# Reshaping a minibinder against an IS5 family transposase

A negatively charged glutamate sits beside a cluster of greasy side chains on the surface of our target, a bacterial IS5 family transposase. Facing it is a 73-residue minibinder made of three helices.

The target sequence: MVLEYKRLAKDRRQFLALTGLTPKEFAELHRAFRNAYEKAHPRDKTADGHIRQRKAGGGRKGRLSTTEQKLLFSLVYQKAYPLQALLGEVFELSQSRANRWIHRLMPILKQALDDLGVLPTREPSKFARQERRHQEAVELIIDGTDRRRQRPKSQAKQALHYSGKHKTHSDKNVLVVNAKTKRVGYLSQTYAGKIHDKKIVDIEAIRYPRAAILYKDTGFQGYEPKVHQTQQPKKSHARGR

The starting binder: DEEAIEKAQFLLKNIFLSMATLKEKRELVELFERHAKESEKIMNESPEARLIYLAEKAVFELLSKLLKEAEAQ

In silico complex, binder last:
Amino acid sequence: MVLEYKRLAKDRRQFLALTGLTPKEFAELHRAFRNAYEKAHPRDKTADGHIRQRKAGGGRKGRLSTTEQKLLFSLVYQKAYPLQALLGEVFELSQSRANRWIHRLMPILKQALDDLGVLPTREPSKFARQERRHQEAVELIIDGTDRRRQRPKSQAKQALHYSGKHKTHSDKNVLVVNAKTKRVGYLSQTYAGKIHDKKIVDIEAIRYPRAAILYKDTGFQGYEPKVHQTQQPKKSHARGR
Amino acid sequence: DEEAIEKAQFLLKNIFLSMATLKEKRELVELFERHAKESEKIMNESPEARLIYLAEKAVFELLSKLLKEAEAQ
């Protein structure tokens, strides 16, 4: 069974959990996303002009056939950062097709967000202004997870398995989420998956509201931006009392 | 790797909860059972294949438990 936009949109709680957006926010983003998709892929539009890309291939179903479904796929990927094989299982795509869709659609999502200017910003200097308008004391969560595939090489694979040389090709983004609303407020550029999360945030130079509390995981150790407080909640270490 | 498995369980739990009928929930559980069985056959070909198998198995086990609970209602 495929995760379908029209059905999921009827369940506001799960829609927000899976996408980070209400159905209303999704609809607003979708308009910009559709426009960005059509601009970036004029061949899909121009070649068939009328969405004929599936007609000639008749025997292969387009699982991401609508721009709503493409956007849903993109947001679920960004929200959860699942293994691409599992994302594919949910959307009835092979791992390789899911990977190709991710690479095709992430630039489109980025462009749509830039065009709107009211949802996650990619400009580090604009993020603090955006968040100040909502609250004085903002709780923010920063997250970034690569989708790294690990491949043992031939006969040397056991010796290299623990060296990190088997961490190979994936894409990585960093995002900042408002902890109260669960909405994504910042979305970084796409980086090679081998780049450390802290290096990404150092390059991005995100500006936060000074009153913010920023929650970060161990991948951001040593990242101390200008905020009121940073925290790393570790449940295994928080058993003290 | 444990993080990837936890993220898979989070994703699929929320999808499971979004389903309106027990029939759809059963179909999701069966989907992951089939994919875990398929992945088991190739799990030794790479660390990636092994991780996919482990994640699919963990998802199947979680969703099976949730389905049993939903059926008891």
């Amino acid at each position: 069974m495929v995760l379908e936009y029209k059905r999921l949109a009827k369940d506001r709680r799960q829609f927000l959990a899976l996408t980070g957006l209400t159905p209303k926010e999704f609809a607003e983003l979708h308009r910009a996303f559709r426009n960005a998709y059509e601009k970036a892929h004029p061949r899909d539009k121009t070649a068939d002009g009328h969405i004929r890309q599936r007609k000639a291939g008749g025997g292969r179903k387009g699982r991401l056939s609508t721009t709503e479904q493409k956007l849903l796929f993109s947001l679920v990927y960004q929200k959860a950062y699942p293994l691409q094989a599992l994302l594919g299982e949910v959307f009835e795509l092979s791992q390789s097709r899911a990977n190709r869709w991710i690479h095709r659609l992430m630039p489109i999502l980025k462009q749509a967000l830039d065009d709107l200017g009211v949802l996650p910003t990619r400009e580090p200097s604009k993020f603090a202004r955006q968040e100040r308008r909502h609250q004085e004391a903002v709780e923010l969560i920063i997250d970034g997870t690569d989708r790294r595939r690990q491949r043992p090489k031939s006969q040397a694979k056991q010796a290299l398995h623990y060296s990190g040389k088997h961490k190979t090709h994936s894409d990585k983004n960093v995002l900042v989420v408002n902890a109260k609303t669960k909405r994504v407020g910042y979305l970084s550029q796409t980086y090679a998956g081998k780049i450390h999360d802290k290096k990404i945030v150092d390059i991005e130079a995100i500006r936060y509201p000074r009153a913010a509390i920023l929650y970060k995981d161990t991948g951001f150790q040593g990242y101390e931006p200008k905020v009121h407080q940073t925290q790393q909640p570790k449940k295994s270490h928080a058993r003290g009392r | 790797d444990e993080e990837a498995i936890e993220k898979a369980q989070f994703l699929l739990k929320n999808i499971f909860l979004s389903m309106a009928t027990l029939k759809e929930k059963r179909e999701l559980v069966e989907l992951f059972e089939r994919h875990a069985k398929e992945s088991e056959k190739i799990m030794n070909e790479s660390p990636e294949a092994r991780l996919i198998y482990l994640a699919e198995k963990a998802v199947f086990e979680l969703l099976s438990k949730l389905l049993k609970e939903a059926e008891a209602q």

All structures and binding effects here are computed rather than measured, so they may be mistaken. Each round mutates the incumbent, the best binder so far.

## Round 1: A8S/N14G

In the binder's first helix, Ala8 grazes target Leu86 and Asn14 rests against target Leu18. What is the binding outcome of A8S/N14G?

Result: A large predicted reduction. The variant cannot be placed reliably on the target. Glycine may destabilize the helix, though its effect cannot be separated from the serine's.

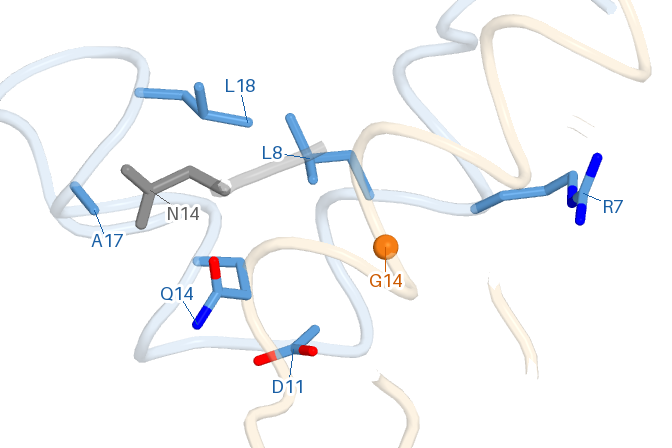
N14G overlaid on the earlier pose, with the old side chain gray, the new residue orange, and target residues including Gln14 and Leu18 blue. The close-ups each come from a single predicted structure, whose polar contacts are dashed; only those that persist from model to model count as bonds in the text.

## Round 2: F32H/I52W

Binder Phe32, in the second helix, touches target Leu86 and Glu89, while binder Ile52, in the third, meets target Ala85. What does F32H/I52W do to the interaction?

Result: It loosens the predicted interaction. No dependable binding geometry emerges, so histidine's polarity and tryptophan's bulk both remain suspects.

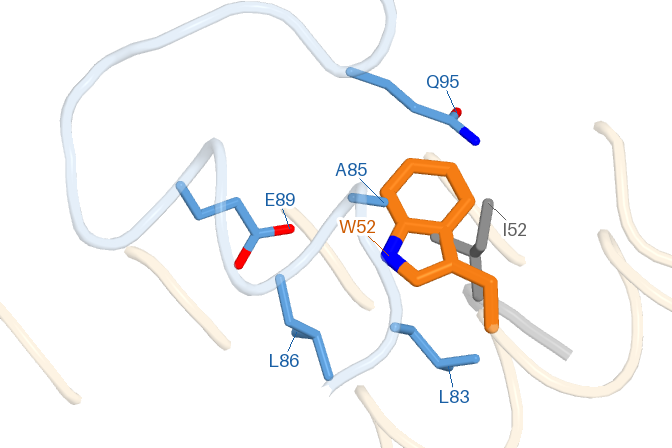
I52W with target Leu83, Ala85 and Leu86.

## Round 3: L12F

Binder Leu12 lies against target Val90. Is L12F a favorable change?

Result: No, it is predicted to be strongly unfavorable. The binder's placement becomes uncertain. Perhaps the incumbent's way of docking leaves too little room for a rigid aromatic ring.

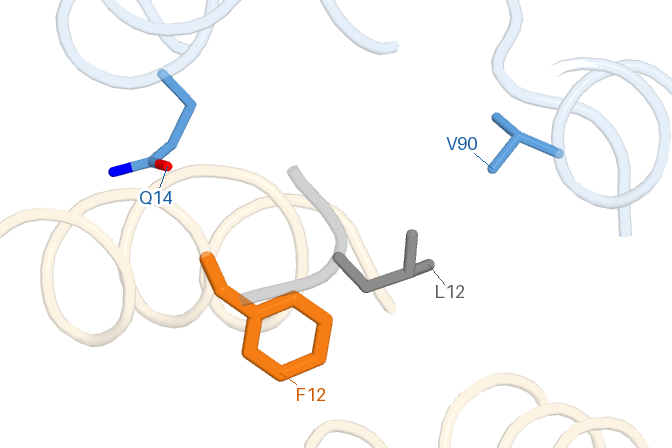
L12F overlaid on the earlier pose, with target Gln14 and Val90.

## Round 4: L11Y/I15F

Binder Leu11 contacts target Pro82, and binder Ile15 contacts target Leu3 and Val90. Will the target be bound less tightly after L11Y/I15F?

Result: Yes, far less tightly, by prediction. Two aromatic rings may crowd the first helix's binding face, but there is no trustworthy pose to check.

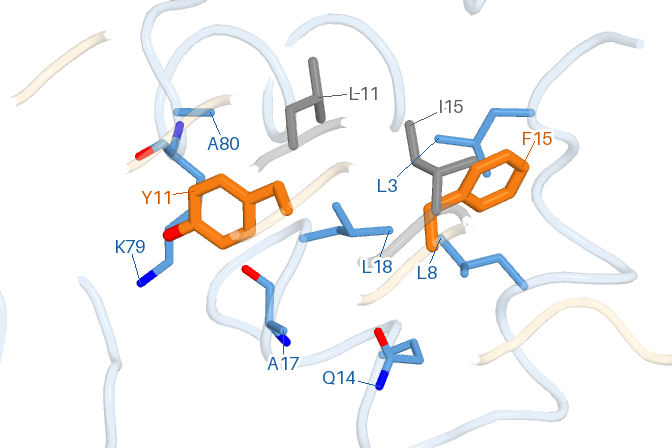
L11Y/I15F overlaid on the earlier pose, with target Leu3, Leu18 and Lys79.

## Round 5: A20P/F32V

Binder Ala20 occupies a loop and has no lasting target contact, while binder Phe32 leans on target Leu86 and Glu89. Does A20P/F32V reduce affinity?

Result: No, predicted affinity increases, and this variant becomes the incumbent. Neither new residue steadily touches the target. Binder His35 even loses its hydrogen bond to target Glu89, and binder Ala55 leaves target Leu86, so contacts do not explain the gain. Proline might stiffen the loop, or valine might relieve crowding.

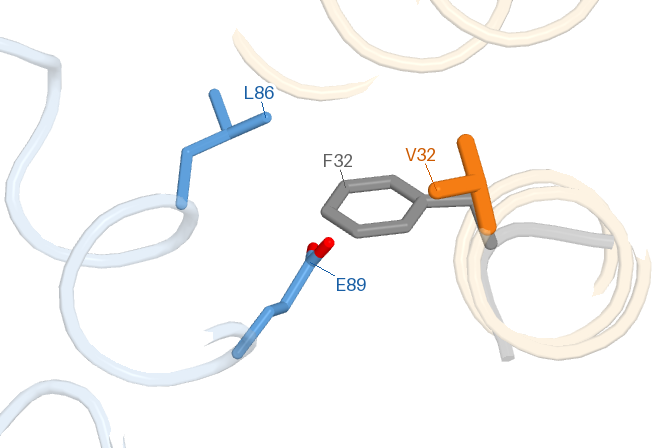
F32V with target Leu86 and Glu89.

## Round 6: L17V/L31Y

Binder Leu17 touches target Gln14, and binder Leu31 just brushes target Glu89. Would L17V/L31Y make the complex more or less stable?

Result: About equally stable in the prediction, so the incumbent stays. Binder Val17 keeps the old contact, and Tyr31 lies against target Glu89, hydrogen bonding to its backbone. Binder Ile15 loses target Leu18, however, which may cancel the benefit.

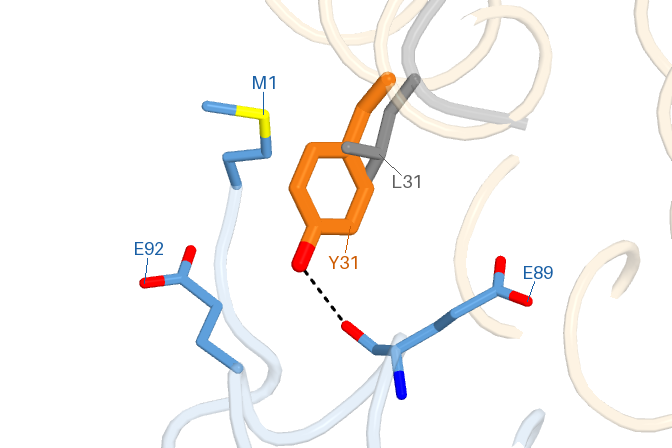
L31Y with target Met1, Glu89 and Glu92.

## Round 7: L28M/E56W

Binder Leu28 has no regular partner on the target. Binder Glu56 touches target Leu86 and Glu89, putting two negative charges close together. How does binding fare with L28M/E56W?

Result: No meaningful shift is predicted, and neither mutation is kept. Binder Met28 reaches target Met1, and binder Trp56 keeps both neighbors without the repulsion. The contacts lost in round 5 also return. Why these apparent gains bring no advantage is unclear.

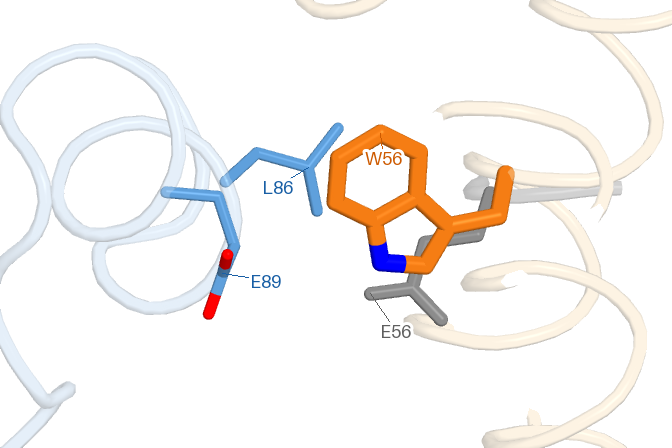
E56W with target Leu86 and Glu89.

## Round 8: L12K

Binder Leu12 makes a hydrophobic contact with target Val90. What happens to the interaction with L12K?

Result: It is predicted to loosen greatly. The lysine still touches target Val90 and forms a salt bridge with target Glu89, but the pose shifts. The ion pair probably cannot repay the cost of bringing a charge into greasy surroundings.

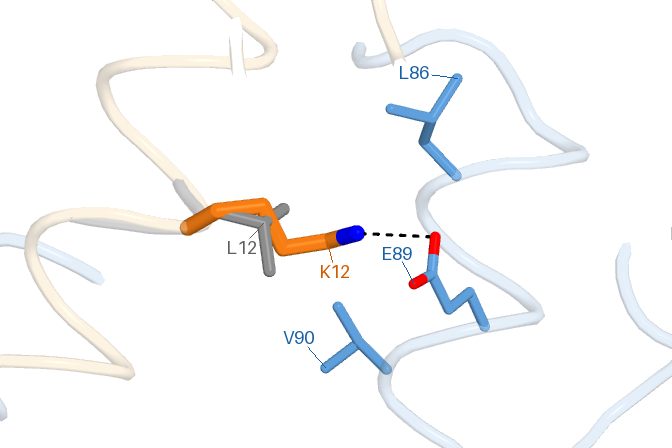
L12K with target Leu86, Glu89 and Val90, the old binder overlaid on the new pose.

## Round 9: E24V/H35K

In the second helix, binder Glu24 forms a salt bridge with target Arg7, and binder His35 touches target Glu89. Is E24V/H35K favorable for binding?

Result: Yes, it is predicted to be favorable, and both mutations carry forward. Binder Val24 meets target Met1, while binder Lys35 touches target Leu86 and pairs its charge with target Glu89.

The binder also settles differently. Its Ala4 moves from target Leu83 to Tyr81, its Ala8 picks up target Leu83, its Leu11 trades target Pro82 for Leu18, and its Leu12 leaves target Val90. This reseating of the first helix may underlie the gain.

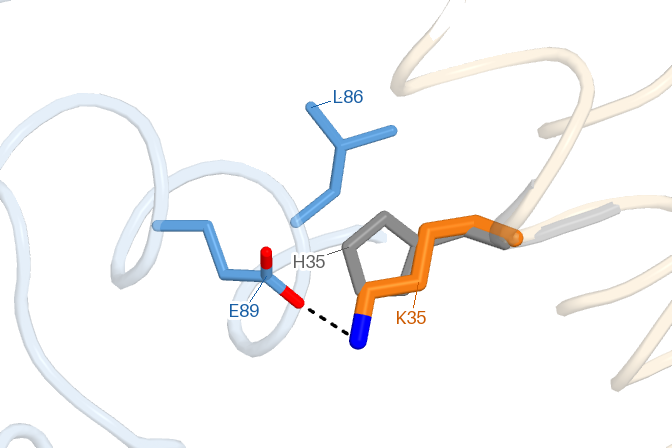
H35K with target Leu86 and Glu89, the old binder overlaid on the new pose.

## Round 10: V24E

Binder Val24 now rests against target Met1. Does V24E leave the target less tightly bound?

Result: Yes, weaker binding is predicted. The glutamate retains target Met1 and restores the salt bridge to target Arg7, but binder Ala4 and Leu11 slide back to their earlier partners. This single reversal shows that valine contributes, probably by favoring the newer pose.

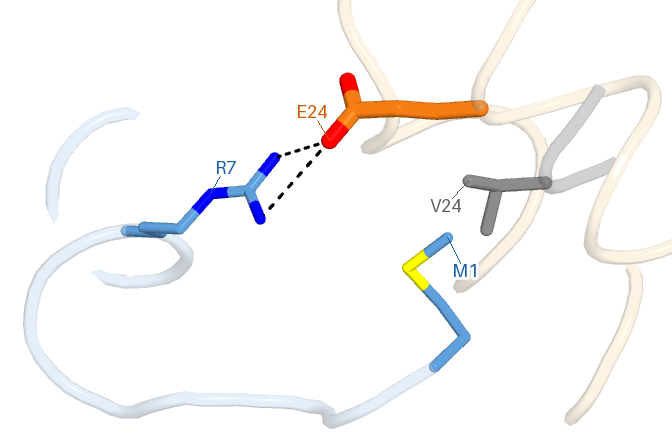
V24E with target Met1 and Arg7.

## Round 11: L12F

In the current incumbent, binder Leu12 contacts target Leu86. Does L12F lower affinity here?

Result: No, computed affinity rises, and Phe12 joins the incumbent. Its ring spans target Leu83, Leu86 and Leu87. The same mutation fares very badly in round 3, so the reseated helix has probably aimed this position at a hydrophobic patch with room for it.

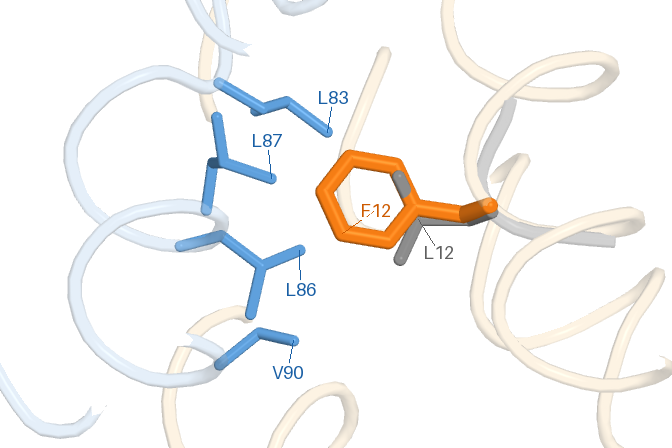
L12F with target Leu83, Leu86, Leu87 and Val90.

## Round 12: I15L/S18R

Binder Ile15 nestles against target Leu3 and Leu18. Binder Ser18 touches target Gln14 and makes a backbone hydrogen bond to target Arg7. Is the complex more or less stable with I15L/S18R?

Result: Much less stable, as modelled. The leucine keeps isoleucine's partners, and the arginine adds a contact with target Leu8 and a salt bridge to target Asp11. Yet binder Asn14, Leu17 and Met19 lose target Ala17, Gln14 and Met1, respectively. Fitting in the new side chains may disturb their neighbors.

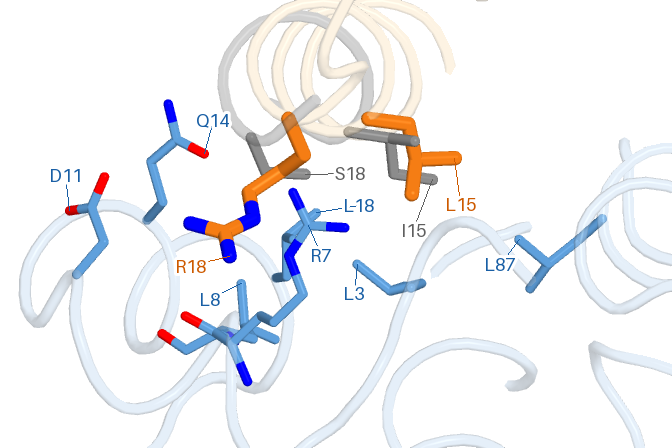
I15L/S18R with target Leu3, Arg7, Asp11 and Leu18.

## Round 13: P20Y

Binder Pro20, in the loop after the first helix, now lies against target Arg7. What is the outcome for binding with P20Y?

Result: A steep predicted reduction. No convincing pose remains. Proline restricts its own backbone, and tyrosine may fail to hold the loop in shape.

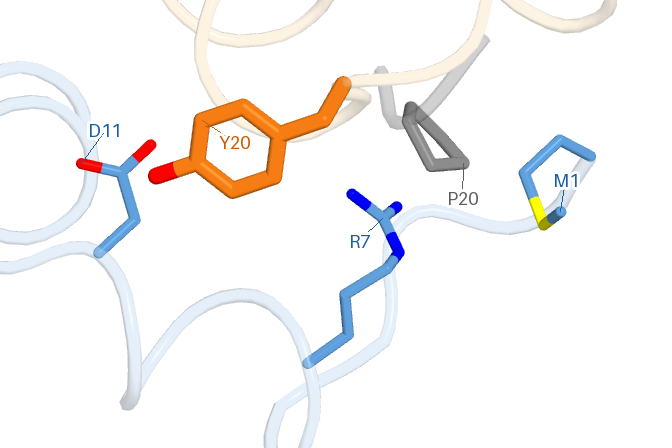
P20Y overlaid on the earlier pose, with target Met1, Arg7 and Asp11.

## Round 14: A8L/M19K

Binder Ala8 touches target Leu83, and binder Met19, in the loop, touches target Met1. How does A8L/M19K affect the interaction?

Result: It sharply loosens the modelled interaction, and the docking becomes uncertain. Leucine may be too large for alanine's space, or lysine may spoil a nonpolar contact.

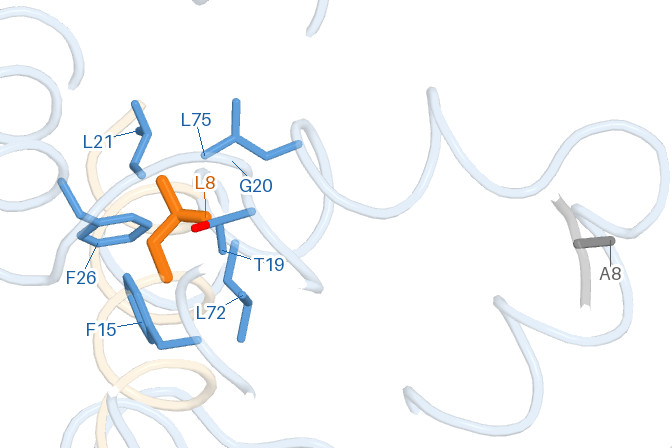
A8L overlaid on the earlier pose, with target Phe15, Thr19, Leu21 and Leu75.

## Round 15: V24L

Binder Val24 still sits against target Met1. Would V24L be a favorable swap?

Result: No, the prediction is unfavorable. Leucine finds no steady contact, and binder Ala4 and Leu11 return to target Leu83 and Pro82, as in round 10. Since both a charged and a greasy replacement cause this shift, valine's compact, branched shape seems to be what matters.

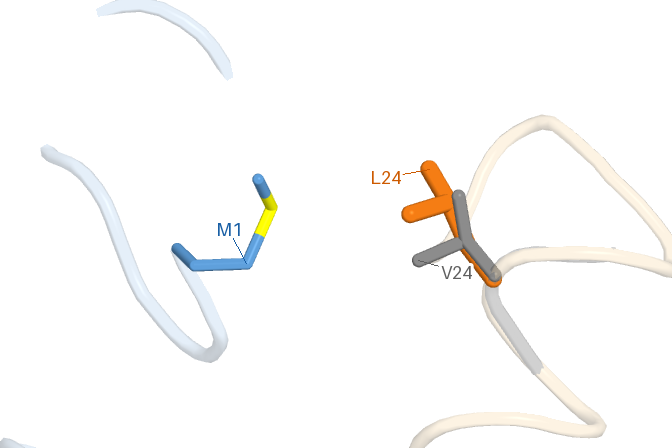
V24L with target Met1, the old binder overlaid on the new pose.

## Round 16: N14M

Binder Asn14 hydrogen bonds to target Gln14 and touches target Ala17 and Leu18. Will N14M weaken the hold on the target?

Result: Yes, a far weaker hold is expected. Methionine keeps the nonpolar contacts but loses the hydrogen bond. Binder Leu11 also loses target Leu18, and binder Met19 and Val24 lose target Met1, with the former moving to target Val2. The short amide probably helps align the helix.

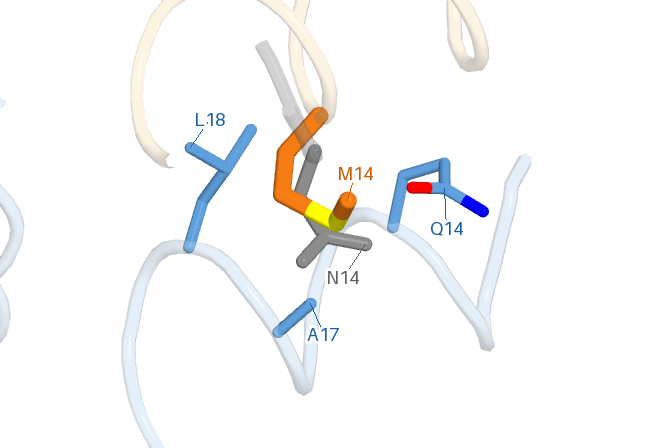
N14M with target Gln14, Ala17 and Leu18.

## Round 17: L11D/F12L

Binder Leu11 is tucked among target Leu18, Val76, Lys79 and Ala80, while binder Phe12 covers target Leu83, Leu86 and Leu87. Does L11D/F12L reduce affinity?

Result: Yes, predicted affinity falls greatly. Binder Leu12 keeps the ring's partners, but the aspartate only skims its pocket and the pose shifts. Round 11 implies that losing phenylalanine costs something, and a charge in a largely hydrophobic pocket probably adds to the damage.

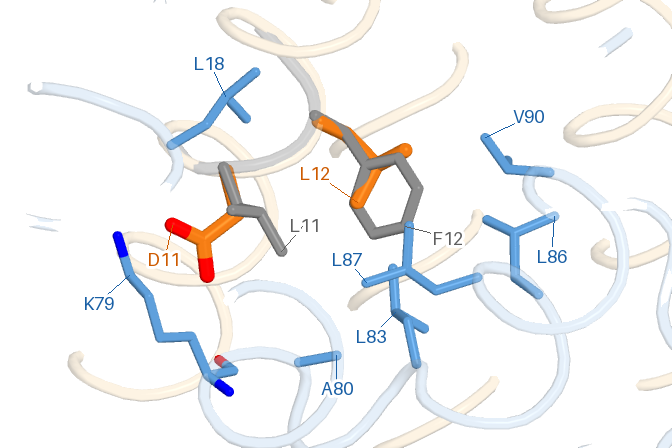
L11D/F12L with target Leu18, Lys79, Ala80, Leu83 and Leu86.

## Round 18: F12D

Binder Phe12 lies across target Leu83, Leu86 and Leu87. With F12D in the binder, would the complex gain or lose stability?

Result: It is predicted to be far less stable, and no reliable arrangement is found. Aspartate is small and strongly hydrated, likely a poor match for a bed of leucines.

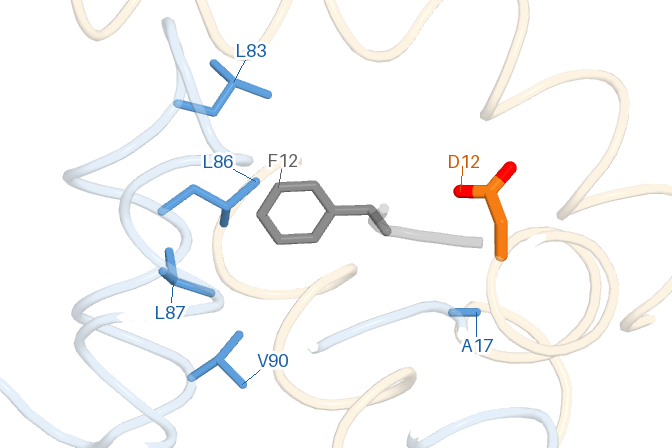
F12D overlaid on the earlier pose, with target Leu83, Leu86 and Leu87.

## What this target wants

The best design overall is the incumbent from round 11. It carries L12F/A20P/E24V/F32V/H35K and is predicted to bind far better than the start, with a confidently modelled interface.

Its sequence: DEEAIEKAQFLFKNIFLSMPTLKVKRELVELVERKAKESEKIMNESPEARLIYLAEKAVFELLSKLLKEAEAQ

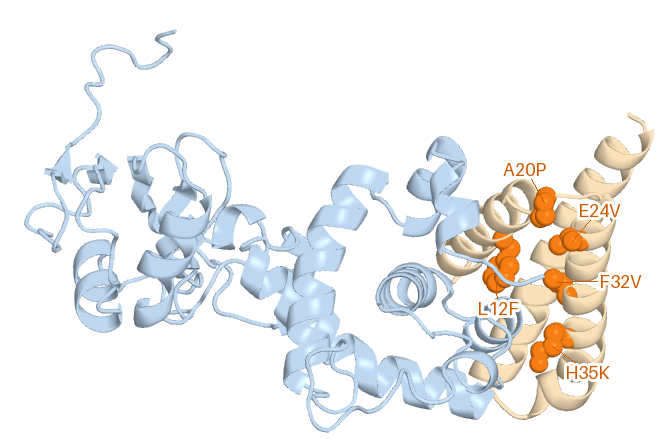
The final complex, with the target pale blue, the binder pale orange, and side chains that differ from the start as orange spheres.

The predictions favor a hydrophobic face on the binder's first helix. Its Leu11 fits between target Leu18, Val76, Lys79 and Ala80, its Phe12 covers target Leu83, Leu86 and Leu87, and its Ile15 meets target Leu3 and Leu18. Alongside them, binder Asn14 supplies a hydrogen bond to target Gln14. Small residues at binder positions 8 and 18 also look preferable, though that evidence comes only from paired mutations.

The ring at binder position 12 helps only once the helix is reseated, and the predictions favor supporting it with a rigid Pro20 by target Arg7 and a compact Val24 on target Met1. Binder Val32 touches target Leu86 and binder Lys35 complements target Glu89, but neither one's contribution is isolated.

The predictions argue against charges at binder positions 11 and 12, against replacing its Asn14 or Pro20, and against longer side chains at its position 24. They also discourage adding a salt bridge at the expense of the surrounding fit.